Designing a nanobody against a bacterial acylphosphatase

The chemical problem at this site was to cover a helix and the neighboring β-strand with one binding surface. Hydrophobic side chains lay among charged ones, and the strand offered backbone groups for hydrogen bonding, so a binder had to accommodate grease, charge and main chain together. The target was an acylphosphatase from an unclassified Bacteroidota bacterium, and the binder was a nanobody. All structures and binding effects described here were inferred by computation, not observed.

Target sequence: MNSVSRVRIVITGNAQRVGFRHRAFQAAVALGITGKAMYVDQSLVIEAEGNDSDLGMFISWCHKGPAGSVIDNIEVVAIEKLHSKSFDIVSGVLAAKPLVTINV

Starting nanobody: DVQLVESGGGLVHPGGSLRLSCAASGRDFSRYAMGWFRQAPGKDREFVAAIFPRTGLAYYADSVQGRFTISRDNDKNSVYLQMNSLKPEDTAVYYCAASRAGRVNKRGDSFDYWGRGTQVTVSS

Numbering runs sequentially along each chain, without an antibody numbering scheme. Residues belong to the nanobody unless labelled as the target's.

At the start, L57 and Y59 of the CDR2 loop lay against the target helix, while F52 met target strand residues V76 and V77. CDR3 ran along that strand, with V104 bonded to its backbone and R103 paired with target E75. Each trial was made from the best design so far, called the baseline, and compared with it.

1. There was reason to expect that V104F made binding weaker. In CDR3, phenylalanine kept the valine's backbone hydrogen bond to target V76. Elsewhere, F52 reached target V7 and R107 bonded to the backbone of target D72, but T55 lost its bond to target D52 and R107 left target N73. The ring may have been too bulky for this position, and the baseline was retained.

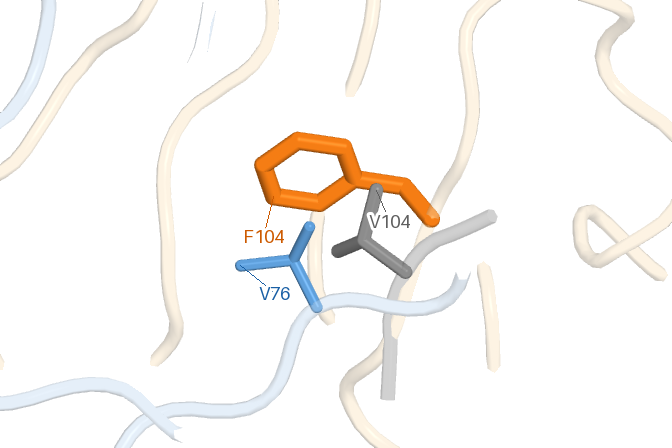
V104F beside target V76, with the old side chain in gray, the new one in orange and the target in blue. In every panel, a dashed line is a polar contact in that particular model; only those that persist from model to model count as bonds in the text.

2. With F52I and G102K swapped in, the nanobody became a much weaker predicted binder, with no dependable placement on the target. F52 had covered target V76 and V77, and G102 in CDR3 had grazed the same patch. Either replacing a flat ring with a branched chain or adding a long, charged chain could have spoiled the fit. Neither mutation was kept.

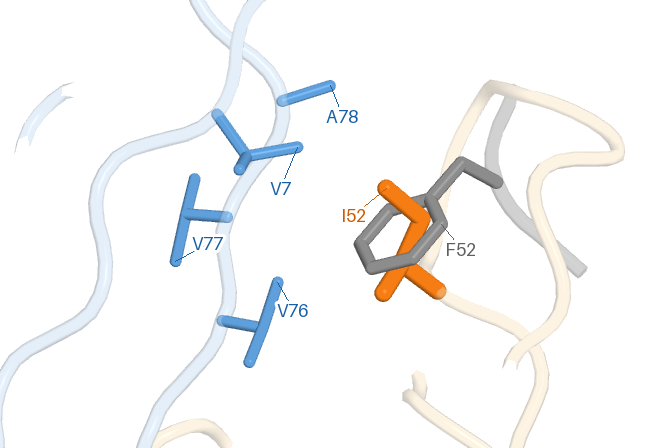
F52I with target V7, V76, V77 and A78.

3. S110K likely left complex formation about as favorable as before. The CDR3 serine had only brushed target E75, whereas lysine lay against it, and K106 gained contact with target I74. Despite the opposite charges, no salt bridge appeared at position 110. The baseline stayed.

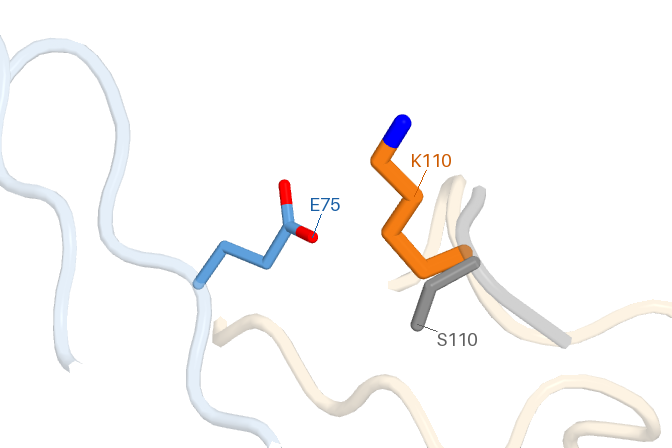
S110K near target E75.

4. The R103T mutant was classified by prediction as roughly affinity-neutral. Threonine still touched target E75 but gave up the arginine's salt bridge and its contact with target V77, while N105 gained a hydrogen bond to target N73. The salt bridge thus appeared dispensable, or at least replaceable. The baseline kept arginine.

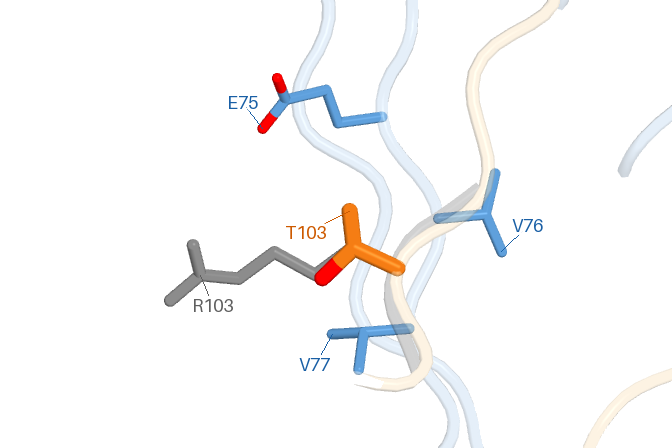
R103T with target E75, V76 and V77.

5. S110E was expected to make binding neither appreciably stronger nor weaker. Glutamate came closer to target E75 than serine had, bringing like charges together. N105 and R107 gained hydrogen bonds to the target strand and L57 reached target S5, while T55 lost its bond to target D52. With either charge tolerated, position 110 seemed peripheral, and serine remained.

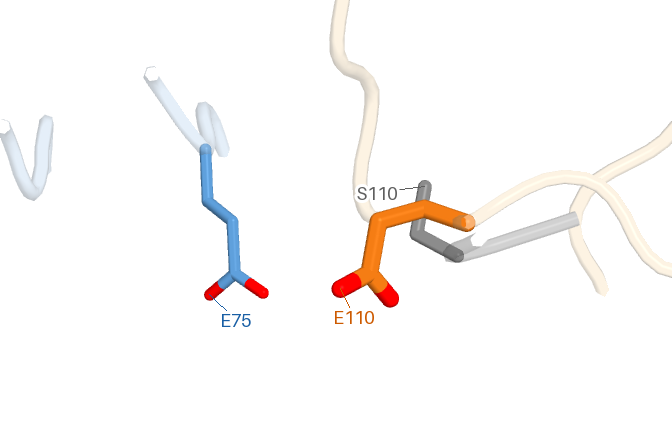
S110E near target E75.

6. Swapping in F52K gave a far weaker binder in the model. The contacts with target V76 and V77 gave way to an unresolved binding arrangement. Because this CDR2 mutation stood alone, it suggested that the patch needed a nonpolar partner: burying lysine against valines would strip water from its charge without compensation. It was discarded.

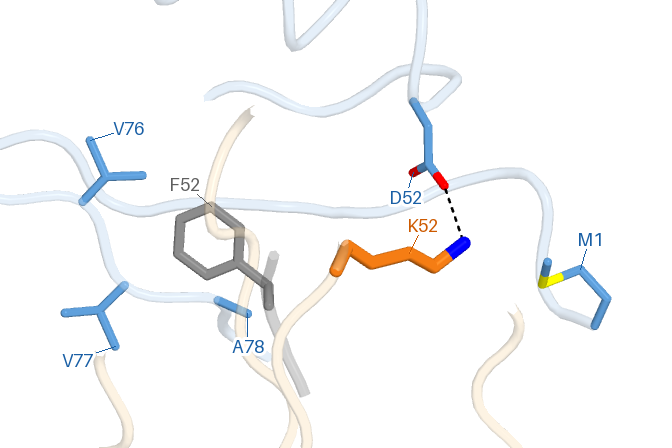
F52K with target M1, D52, V76, V77 and A78.

7. Together, F52L, L57N and R103F were predicted to disfavor complex formation strongly, and no reliable complex emerged. The set removed the ring over the target valines, put a polar amide where leucine had met target D52, L55 and I59, and eliminated the salt bridge to target E75. The loss could not be assigned to any one mutation, and the baseline stood.

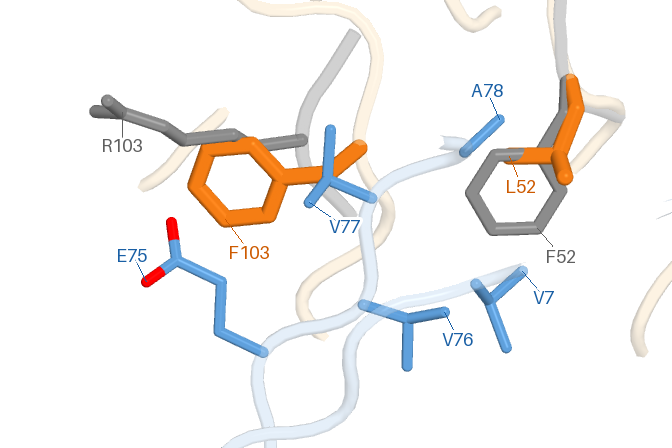
R103F and F52L, laid onto the earlier design's pose, with target V7, E75, V76, V77 and A78.

8. The Y59A mutant was predicted to be strongly affinity-reducing. The CDR2 tyrosine had spread across target G56, I59 and H63, but with alanine the nanobody found no convincing position. A helix glycine leaves room for a broad ring to approach closely, and a methyl group presumably could not fill that space. Tyrosine was retained.

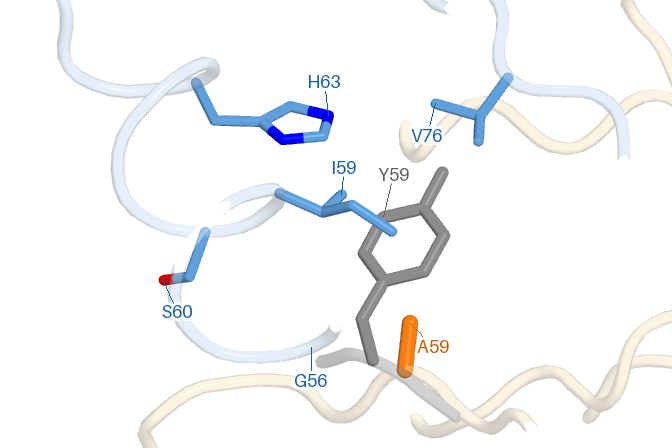
Y59A with target G56, I59, S60, H63 and V76.

9. There was reason to expect weaker binding from R103D. Aspartate still touched target V77, but the salt bridge to target E75 became a close approach of negative charges. T55 also lost its bond to target D52, while R107 gained one to target D72. Since neutral threonine had been tolerated, repulsion seemed a better explanation than the missing bridge. The baseline was unchanged.

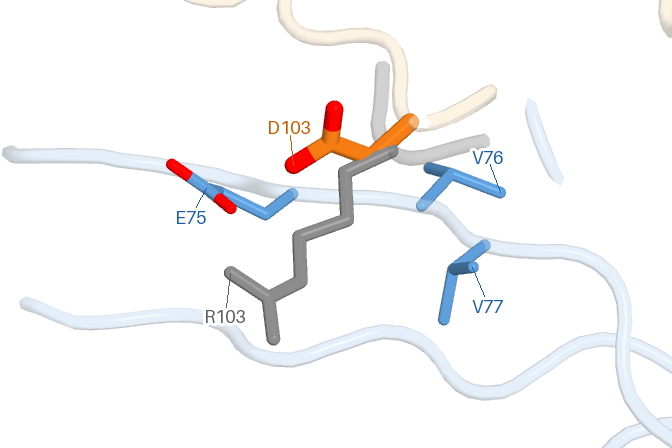
R103D with target E75, V76 and V77.

10. With V104I swapped in, the nanobody became a stronger predicted binder. The backbone bond to target V76 persisted, R107 bonded to the backbone of target D72, and T55 lost its bonds to target S5 and D52. Similar shifts had accompanied weaker variants, so they did not explain the gain. Isoleucine may have kept valine's strand-favoring β-branching while filling space better, without phenylalanine's bulk. This design became the baseline.

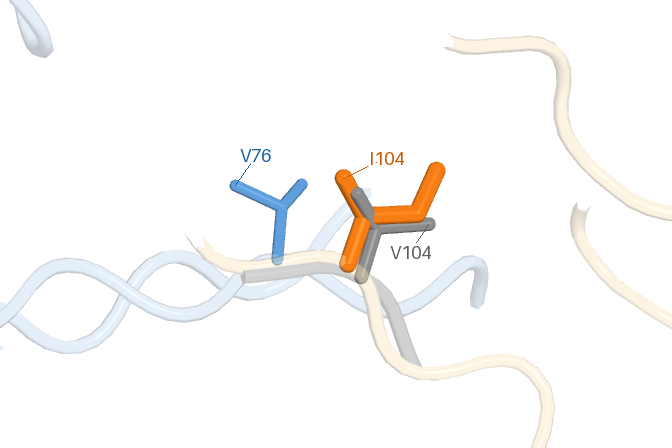
V104I beside target V76.

11. F52M likely favored complex formation. In this baseline, phenylalanine had touched target V7, V76, V77 and A78, of which methionine kept only V77. However, Y59 extended to target S60 and V76, and N105 met target N73. D62 lost a salt bridge to target K64, and K106 left target H63. A flexible, nonpolar chain may have let its neighbors settle more closely, and methionine was carried forward.

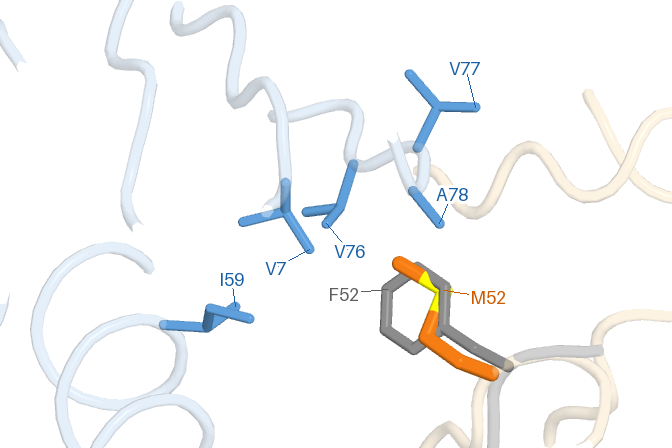
F52M with target V7, I59, V76, V77 and A78.

12. The R103K and R107K double mutant was computed to be affinity-reducing. K103 touched target E75 but lost the salt bridge and the contact with target V77. K107 remained against target N73 but no longer bonded to the backbone of target D72. Lysine preserves charge but lacks arginine's broad hydrogen-bonding group, which may have mattered at either position. Both arginines stayed.

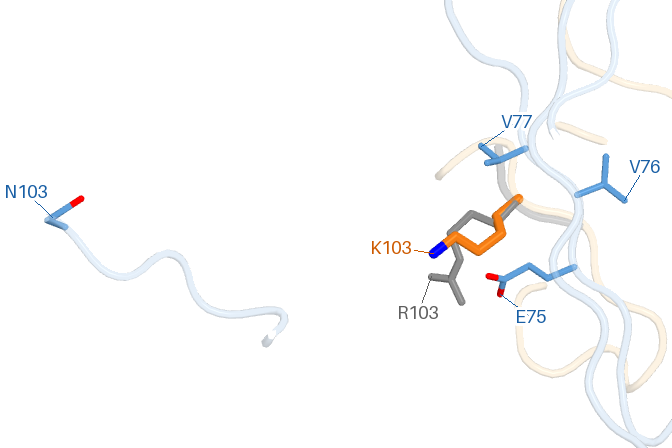
R103K with target E75, V76, V77 and N103.

13. G102F with R103E was expected to make binding much weaker, and the model could not settle on a complex. A large ring replaced the glycine skirting target V76 and V77, and an acid replaced the partner of target E75. Repulsion was plausible after R103D, but crowding could also have contributed. The pair was dropped.

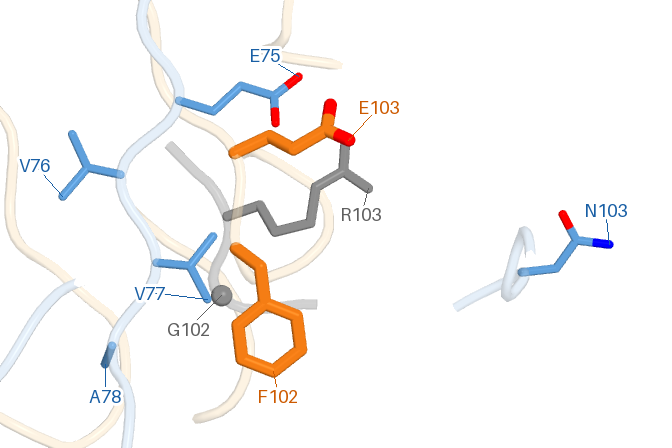
R103E and G102F with target E75, V76, V77, A78 and N103.

14. Swapping in F29S, T55S and K106I produced a stronger predicted binder. Position 29 in CDR1 made no lasting target contact, and position 55 in CDR2 only grazed target D52, before and after. I106 kept the backbone bond and contact with target I74 and now rested against target N73, although backbone bonds from positions 106 and 107 to that asparagine disappeared. Isoleucine's strand preference may have helped, but its contribution was not isolated. All three mutations entered the baseline.

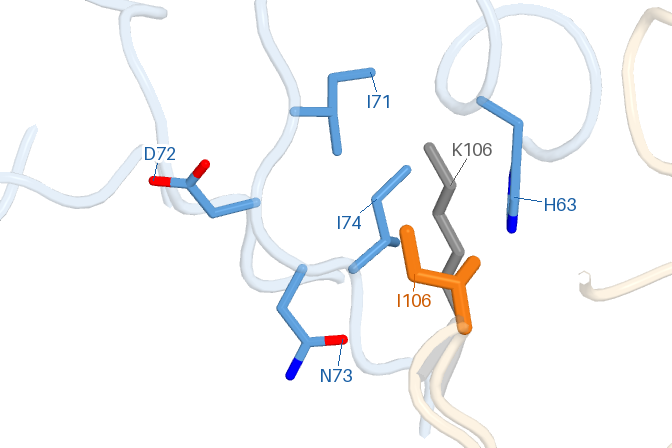
K106I with target H63, I71, D72, N73 and I74.

15. R103E alone was predicted to disfavor complex formation strongly. The arginine's salt bridge and its contacts with target E75 and V77 vanished, leaving one carboxylate near another. Together with the aspartate and threonine results, this suggested that avoiding negative charge here mattered more than supplying positive charge. Arginine remained.

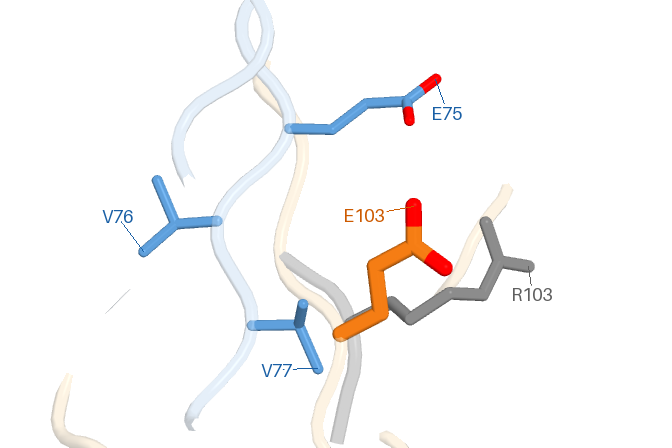
R103E with target E75, V76 and V77.

16. The Y59V, N105S and I106P mutant was classified by prediction as strongly affinity-reducing, with no trustworthy bound structure. Valine removed the ring spanning the target helix and V76, and serine shortened the side chain touching target E75. Proline, which lacks an amide hydrogen, could have disrupted backbone pairing with target I74. These effects could not be separated, and none of the mutations was kept.

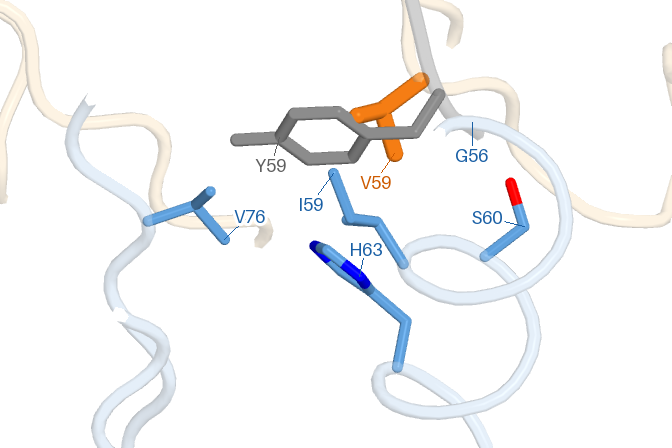
Y59V with target G56, I59, S60, H63 and V76.

17. There was reason to expect that S110G left binding about the same. Glycine lost the serine's faint contact with target E75. As with lysine and glutamate, the outcome suggested that this side chain contributed little, and the baseline stayed.

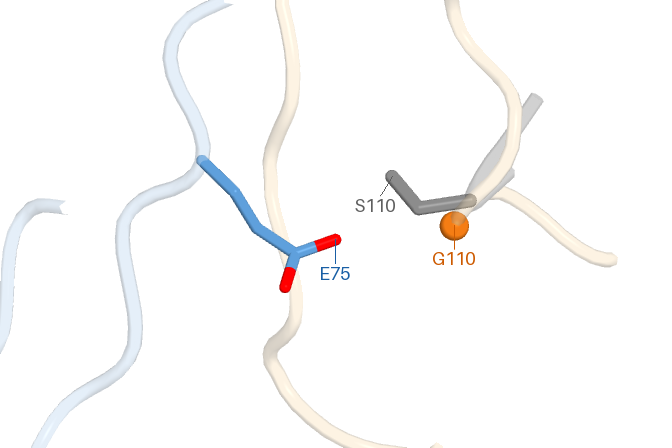
S110G near target E75.

18. With P53A and F111L swapped in, the nanobody was modelled as a stronger binder. Neither position, in CDR2 and CDR3 respectively, held a steady target contact before or after, but M52 now reached target V76. Direct contacts at the mutated sites therefore did not explain the gain, which may have come from a change in loop shape. Both mutations were carried forward.

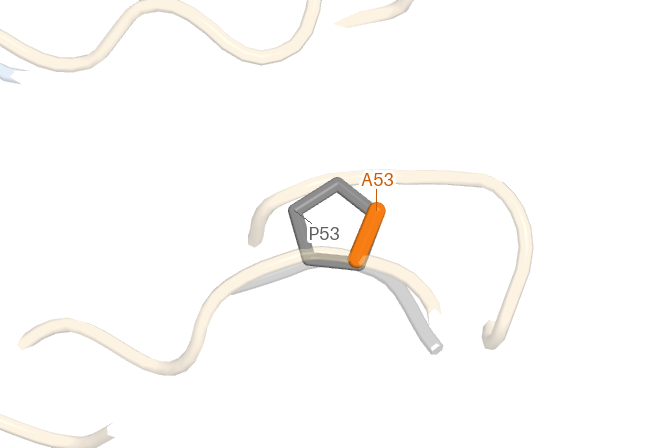
P53A, with no target residue close enough to be drawn.

19. S55T, G102D and I106V together likely disfavored complex formation. T55 bonded to target S5, which serine had only brushed. D102 touched target A78 and paired with its backbone, and V106 kept the isoleucine's contacts with target N73 and I74. The added contacts did not explain the loss, though burying an acid or shortening a hydrophobic chain might have been costly. The baseline was retained.

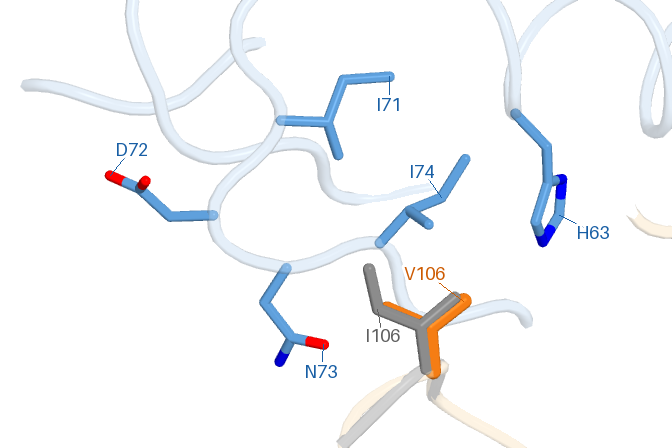
I106V with target H63, I71, D72, N73 and I74.

The best design was the baseline from trial 18, carrying F29S, F52M, P53A, T55S, V104I, K106I and F111L. Its predicted binding was far better than that of the starting nanobody, and its interface was modelled with confidence.

Final nanobody: DVQLVESGGGLVHPGGSLRLSCAASGRDSSRYAMGWFRQAPGKDREFVAAIMARSGLAYYADSVQGRFTISRDNDKNSVYLQMNSLKPEDTAVYYCAASRAGRINIRGDSLDYWGRGTQVTVSS

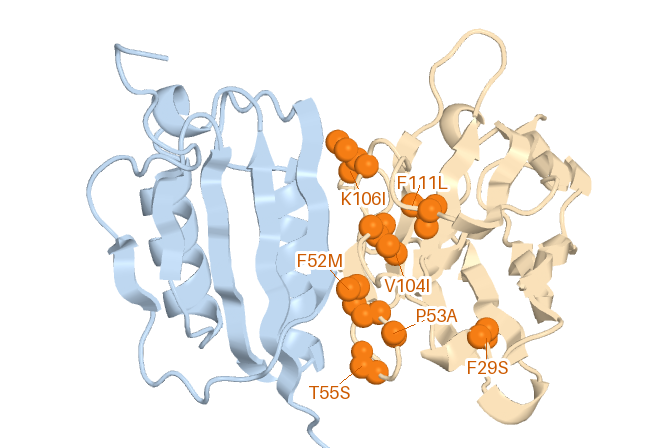
The whole final complex, with the target in pale blue, the nanobody in pale orange and the side chains that differ from the start as orange spheres.

For this target, the predictions favored nonpolar coverage joined to backbone pairing. On the helix, they favored the broad ring of Y59 over target G56, I59 and H63, accompanied by L57 against target L55 and I59. Framework residues F47, Y60, D62 and Q65 completed that side. Over target V76, V77 and A78, flexible methionine at position 52 did better than phenylalanine.

Along the strand, the favored design used isoleucines at 104 and 106 to pair with the backbones of target V76 and I74, although I106 was adopted only alongside other mutations. N105 and R107 supplied hydrogen bonds to target E75 and D72. Position 103 accepted arginine or neutral threonine, position 110 tolerated every replacement tried, and no variant replacing G102 improved on its baseline. The clearest things the predictions argued against were an acid at 103, lysine at 52, phenylalanine at 104 and loss of the ring at 59.